# Designing an antibody Fv against a DUF1036 protein

The target was a DUF1036 domain-containing protein from Rhodobacterales, possibly a single domain of it: MGAATFFAIATPGAAIASLSLCNQSYDVLNIAIAEPHGAEFVTSGWWRVAPNQCATLRPEALQARYYYIFAADVFGNEALPGSTPMCIATGKFEIEGQQDCLIRGYLDARFYEIDTQQQDNWTVFVAPRP

The starting binder was an antibody Fv: VH: QVQLKQSGAELMKPGASVKISCKATGYTFTNQLMEWVKQRPGHGLEWIGEINLGNGKTNYNEKFKGKATLTADTSSNTAYMQLSSLTSEDSAVYYCARKVKRQKSPYVQSREYFWGQGTSVTVSS VL: DIQLTQSPASLSASVGETVTITCRASGNIGIFVAWYQQKQGKSPQLLVYNINILADGVPSRFSGSGSGTQYSLKINSLQPEDFGNYYCQHEGKKSSTFGGGTKLELK

Computed backbone of the complex, before any changes:
């Protein structure tokens, strides 16, 4: 008889993925994010996103207007060019502050600015490189 | 190109209400947020609040809650600000403004901030 | 609420001079700091955002700097078109604050 099984217990369409990235390029992408925490940014990485897949980068409602994303393929080529310098590291990381990256033993990377226009969720699409 | 055209100057009596319009032309899909700013003579700029033209959501400076009401008509891409219970302290030039993110080249982003021409409101008795 | 205090309130300078305008915040404000120029009778125009990024079309003689609670706009080799009013701005969480302004006049 009809699937009286519990498909109505949860409303999966109500999930709030606050910041998501969809990879529409042909490459596997390594993703880092920067988000404001008080007066400083915290950068974190890495998310690995395969072609034609999406990932939730931040699962809670957005609390700021501007967020920053760094995306590169597995060869280090930038897939989402930006102009905002932030700190990254080669392995898994969570870094406070965006100044003096090299002195602190980190790397500089240019992050892409996302203007969420104060909305509670946002999706970034990464297109193939020209 | 984005342009913001505001309604004309208003001469008002104390206690009245006034509604100022700001029509955006050359709209882009990347920016739905319209901001409002007050400038009194001899004073600087004061942020009043903002409205999303797509969904009508607002954020207000606490100082202007109860004084200013922001609304929008998404079909005409026009924002409105109503000022109530006017006093001489409401005499000012009021601007609408809009920030737009631009991708100038594959590797360069920029931000532009478009302002209306201003609407002068004068409150006299 | 964050307050921004600009100094000086007024400044006289000659063409070719270098000037610096400062903006002090009542608390740490991070990177969302912008600078505007406003000529008499005109709307404000963006010069710098995110501390030190020049807006499109702004000459390289303008530069921004700062961190924490103290931020500056520097204008090297003033030109006649640089005289006017200058404002700093902080974009906060769903809010915004402007400084009180600095009037830059030809000496």
């Amino acid at each position: 008889m009809g699937a009286a099984t519990f498909f109505a217990i949860a409303t999966p369409g109500a999930a709030i993925a606050s910041l998501s990235l969809c990879n529409q390029s042909y490459d596997v992408l390594n993703i880092a994010i920067a988000e404001p925490h008080g007066a400083e940014f915290v950068t974190s990485g890495w998310w690995r996103v395969a072609p034609n897949q999406c990932a939730t980068l931040r699962p809670e409602a957005l609390q700021a207007r501007y967020y920053y994303i760094f995306a590169a393929d597995v060869f280090g080529n930038e897939a989402l060019p930006g102009s905002t310098p932030m700190c990254i590291a080669t392995g898994k990381f969570e870094i406070e502050g965006q100044q003096d990256c090299l002195i602190r033993g980190y790397l500089d990377a240019r992050f892409y600015e996302i203007d969420t226009q104060q909305q509670d969720n946002w999706t970034v699409f990464v297109a193939p490189r020209p | 190109q984005v342009q913001l055209k505001q309604s004309g100057a208003e001469l008002m009596k104390p206690g009245a209400s006034v509604k100022i319009s700001c029509k955006a032309t050359g709209y882009t899909f990347t920016n739905q947020l319209m901001e409002w700013v007050k400038q009194r003579p001899g004073h600087g700029l004061e942020w009043i609040g903002e409205i999303n033209l797509g969904n009508g959501k607002t954020n207000y400076n606490e100082k202007f809650k109860g004084k200013a009401t922001l609304t929008a008509d998404t079909s005409s891409n026009t924002a409105y600000m109503q000022l109530s219970s006017l006093t001489s302290e409401d005499s000012a030039v009021y601007y609408c403004a809009r920030k737009v993110k631009r991708q100038k080249s594959p590797y360069v982003q920029s931000r532009e901030y478009f302002w209306g021409q201003g609407t002068s409101v004068t409150v006299s008795s | 609420d964050i307050q921004l205090t600009q100094s000086p309130a007024s400044l006289s300078a000659s063409v070719g001079e270098t000037v610096t305008i400062t903006c002090r915040a009542s608390g740490n404000i991070g990177i969302f700091v912008a600078w505007y120029q406003q000529k008499q009778g005109k709307s404000p125009q963006l010069l710098v955002y995110n501390i030190n990024i020049l807006a499109d079309g702004v000459p390289s003689r303008f530069s921004g700097s700062g961190s924490g609670t103290q931020y500056s706009l520097k204008i090297n080799s003033l030109q006649p078109e640089d005289f006017g009013n200058y404002y700093c701005q902080h974009e906060g969480k769903k809010s915004s604050t402007f400084g009180g302004g600095t009037k830059l006049e030809l000496k």

Numbering is sequential along each chain. Binder residues are marked heavy or light, and all others belong to the target. Every structure and outcome here came from a model, not from an experiment.

The site spanned strands and loops. The light chain initially met P36, F41, Y66 and Y68, while the heavy chain reached R65, P81 and the stretch from Y112 to D120. Each candidate was built on, and compared with, the baseline, meaning the best design so far.

## Candidate 1

The variant with heavy L33Q and light F32V was predicted to be a far worse binder than the baseline. Heavy L33 had rested against R65, Q117 and Q118, and light F32 against P36, F41 and Y66. No reliable pose emerged. Making one side chain polar and shrinking the other plausibly weakened packing, though either could have been responsible.

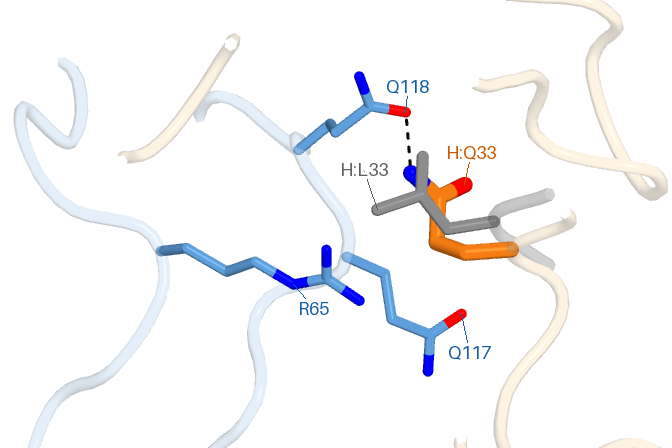
Heavy L33Q near R65, Q117 and Q118, with the old side chain gray, the new one orange and target residues blue. Dashes in these pictures mark polar contacts in a single prediction; only those that persist from model to model count as bonds in the text.

## Candidate 2

With heavy Q32N and light G30L, predicted binding stayed about where it was. Heavy N32 kept the backbone hydrogen bond to Q117. Light G30 had only grazed A39, whereas leucine covered P36, A39, E40 and F41. Lost hydrogen bonds to Y68 and Y112 may have offset that packing. Neither replacement was kept.

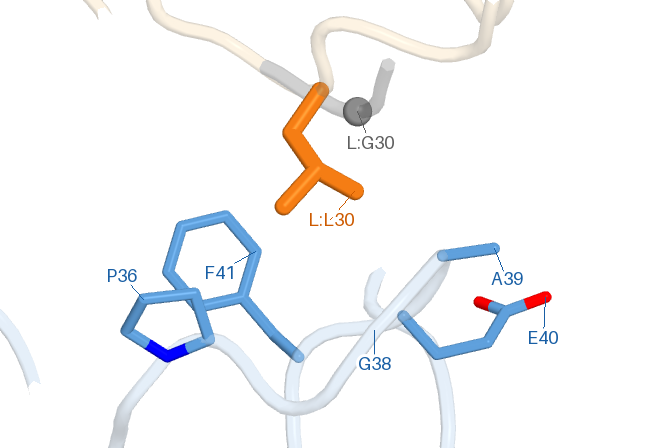
Light G30L beside P36, G38, A39, E40 and F41.

## Candidate 3

The computed affinity of heavy V108K came out roughly even with the baseline. Neither valine nor lysine made steady contact with the target, which probably explains why the added charge was tolerated. The baseline stood.

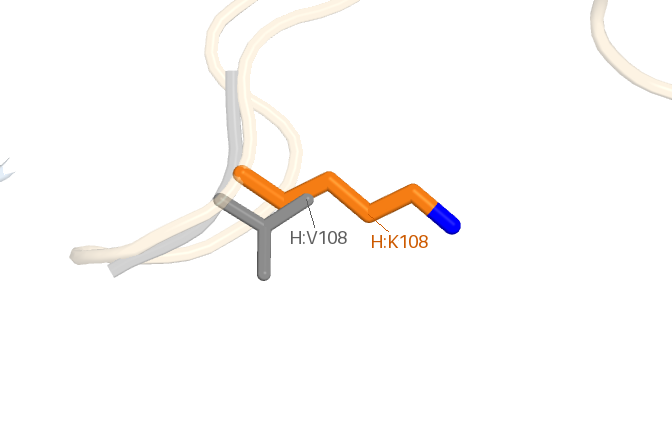
Heavy V108K, with no target residue near enough to draw.

## Candidate 4

The heavy Q103E variant was predicted to bind about as well as the baseline. Glutamine had brushed P81 and Y112, and glutamate formed a hydrogen bond to Y112, while heavy Q109 stopped packing against E113. A new hydrogen bond often does little more than replace one to water. The replacement was not kept.

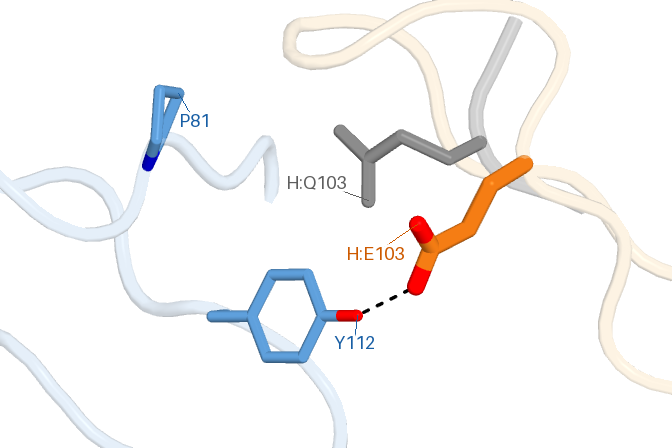
Heavy Q103E near P81 and Y112.

## Candidate 5

With heavy Y107F, light G30D and light N50Y, modelled binding got much worse. Heavy Y107 had lain against P81, light G30 near A39, and light N50 had hydrogen-bonded to Y68 and E113. The variant had no dependable pose. Tyrosine may have crowded that polar spot, or aspartate suited the patch near E40 poorly.

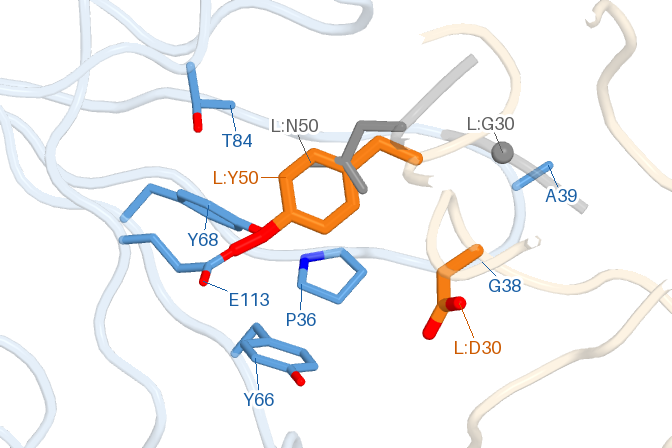
Light N50Y and light G30D, with surrounding residues including P36, A39, Y68 and E113.

## Candidate 6

Combining heavy K57M, heavy Y107S and light G30D put predicted affinity far behind the baseline. Methionine could not preserve heavy K57's salt bridge to D120, and serine offered P81 no ring. Again the pose was uncertain. Light G30D recurred here, making it a suspect, but it was never tested alone.

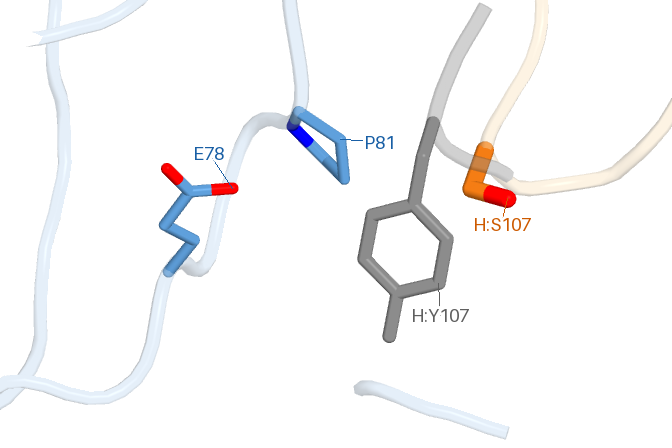
Heavy Y107S near E78 and P81, with the variant laid onto the earlier design's pose.

## Candidate 7

The variant with light I29L, N50S and E91D was a much poorer binder in the model. Light I29 had made no steady contact, and light E91 had scarcely reached Y66. Serine might have been too short to keep light N50's bonds to Y68 and E113, but without a trustworthy pose this remained conjecture.

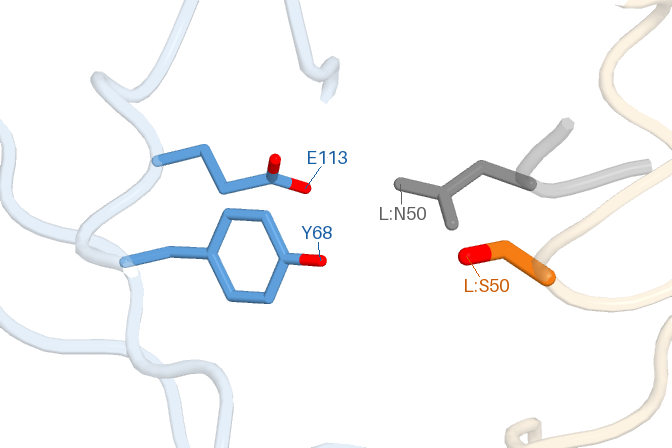
Light N50S near Y68 and E113.

## Candidate 8

With heavy V108K, light G30L and light E91Y, predicted binding got better. Heavy K108 remained clear of the target, light L30 covered P36, A39, E40 and F41, and light Y91 packed against Y66, which glutamate had hardly touched. Salt bridges also appeared from heavy E50 to R65 and heavy K99 to D115, and heavy K99 hydrogen-bonded to Y66.

The first two replacements had appeared in neutral candidates, which suggested a role for the new aromatic contact without isolating it. All three entered the baseline.

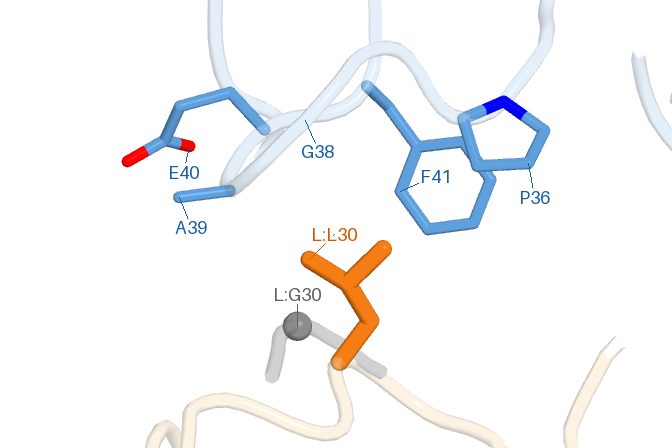
Light G30L beside P36, G38, A39, E40 and F41.

## Candidate 9

The computed affinity of heavy Q32N with light K94Y came out ahead of the baseline. Heavy N32 preserved the backbone bond to Q117, and light Y94 laid its ring against Q118, which lysine had by then only skimmed. Heavy N31 and heavy N59 gained hydrogen bonds to D115 and Q118, respectively. Both replacements were carried forward, their separate contributions unknown.

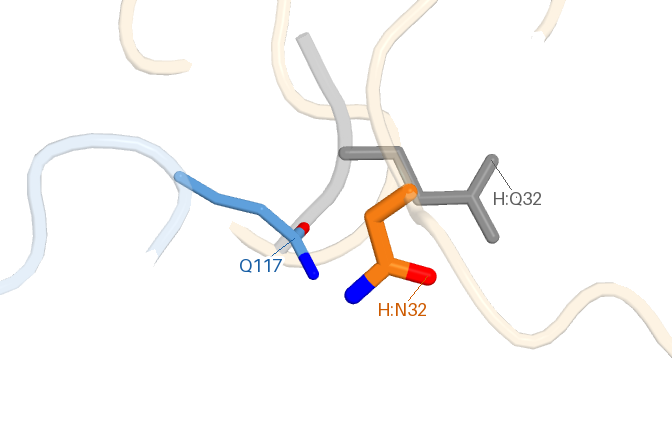
Heavy Q32N beside Q117.

## Candidate 10

The variant with light L30H and K93R was predicted to bind far worse than the baseline. Histidine retained leucine's packing, reached F41 and bonded to the G38 backbone. Light K93 had engaged Q63 and R65, and arginine extended this to L62, A64 and Q118. These richer contacts did not explain the loss.

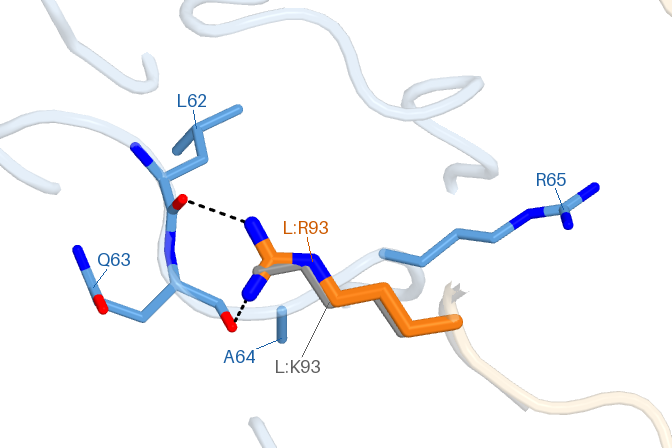
Light K93R alongside L62, Q63, A64 and R65.

## Candidate 11

With heavy L33N, heavy E50Y and light K93E, modelled binding fell sharply. Heavy N33 still lay against Q117 and added hydrogen bonds there and at Q118. However, heavy Y50 gave up the salt bridge to R65, and light E93 lost lysine's bond to the Q63 backbone, although it still contacted R65. These losses may have outweighed the new bonds.

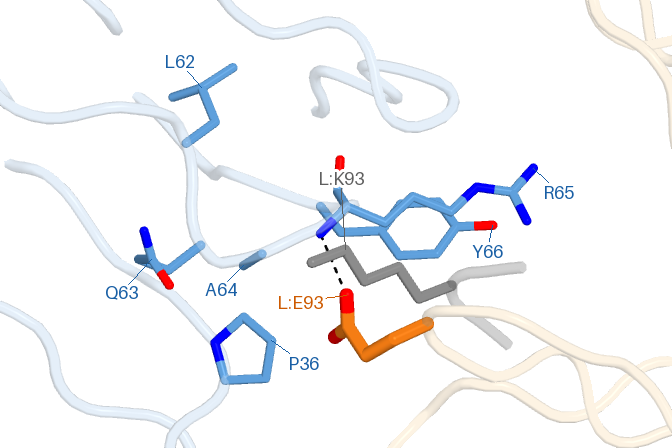
Light K93E among residues including Q63, A64 and R65.

## Candidate 12

The predicted affinity of heavy L33I with light Y94L came out about level with the baseline. Isoleucine packed against Q117 as leucine had, while light L94 lost tyrosine's contact with Q118. That contact therefore seemed dispensable, unless the isoleucine compensated. Neither replacement was kept.

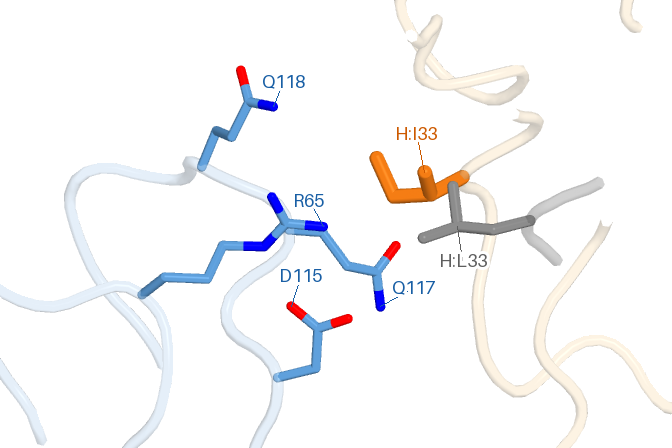
Heavy L33I near R65, D115, Q117 and Q118.

## Candidate 13

The variant with heavy Y107D and light Y91R was predicted to be a much weaker binder. Heavy position 107 lost its backbone bond to R110 and only grazed P81. Light R91 traded packing against Y66 for a positive charge near R65, probably a repulsive one. The pose shifted, and light L30 and light F32 both left P36.

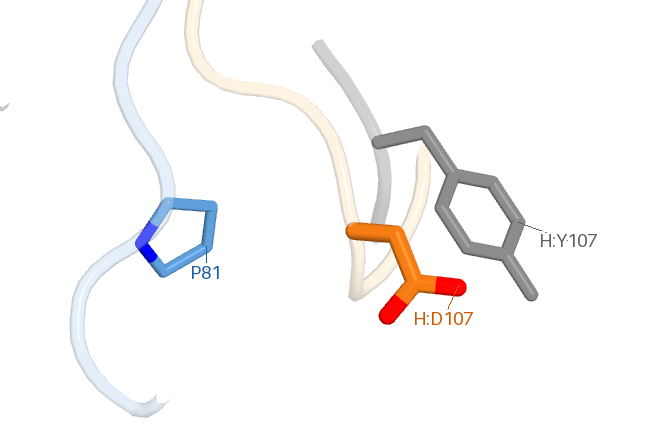
Heavy Y107D near P81.

## Candidate 14

With heavy K101Y alone, computed binding improved. Lysine had hydrogen-bonded to the E113 backbone. Tyrosine also bonded to E113, and packed against both E113 and D115. Even beside two acidic residues, a broad ring with a hydroxyl apparently served better than a flexible positive charge. This candidate became the baseline.

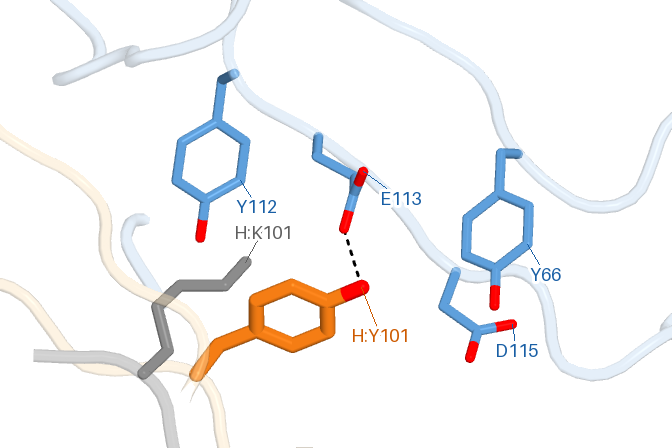
Heavy K101Y among Y66, Y112, E113 and D115.

## Candidate 15

The predicted affinity of heavy L33E with heavy R111H came out behind the baseline. Glutamate kept the packing against Q117 and added a hydrogen bond to Q118, but histidine reduced heavy R111's salt bridge with E113 to a hydrogen bond. Losing that charge pair, or partly burying a carboxylate, could have explained the decline.

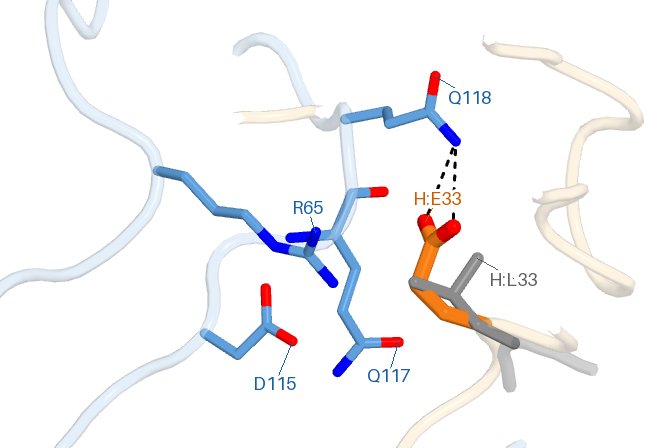
Heavy L33E near R65, D115, Q117 and Q118.

## The final design

Candidate 14 was the best overall, with a confidently modelled interface and far better predicted binding than the start. It carried heavy Q32N, K101Y and V108K, and light G30L, E91Y and K94Y.

Its sequences were: VH: QVQLKQSGAELMKPGASVKISCKATGYTFTNNLMEWVKQRPGHGLEWIGEINLGNGKTNYNEKFKGKATLTADTSSNTAYMQLSSLTSEDSAVYYCARKVYRQKSPYKQSREYFWGQGTSVTVSS VL: DIQLTQSPASLSASVGETVTITCRASGNILIFVAWYQQKQGKSPQLLVYNINILADGVPSRFSGSGSGTQYSLKINSLQPEDFGNYYCQHYGKYSSTFGGGTKLELK

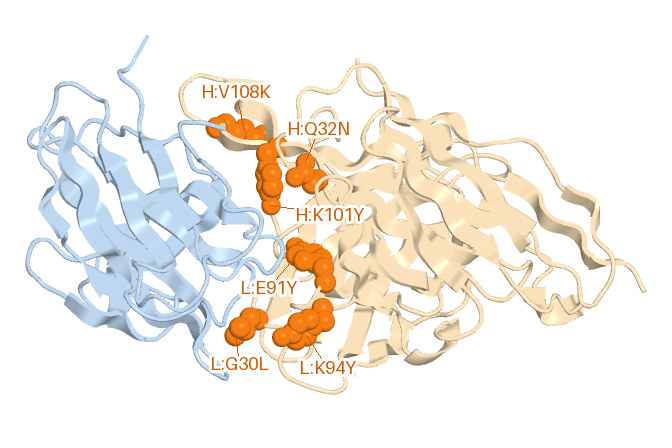
The final complex, with the target pale blue, the binder pale orange and side chains differing from the start as orange spheres.

## What the predictions favored

On the light chain, the predictions favored nonpolar and aromatic cover for P36, F41 and Y66, supplied by light L30, I31, F32 and Y91. Light N50 offered E113 a compact hydrogen-bonding partner, and light K93 engaged Q63 and R65.

On the heavy chain, the best-supported choice was tyrosine at 101, against E113 and D115. Around it, the favored design paired heavy E50 with R65, heavy K99 with D115 and heavy R111 with E113, and placed leucine at heavy 33 against Q117, where isoleucine also seemed acceptable. Heavy 103 and 108 and light 94 appeared more forgiving.

The predictions argued against polar side chains at heavy 33, aspartate or histidine at light 30, a smaller side chain at light 32, arginine at light 91, and breaking salt bridges. Replacements at heavy Y107, light N50 and light K93 also appeared only in poorer candidates. All these cautions came from combined replacements, so they marked risks rather than proven individual effects.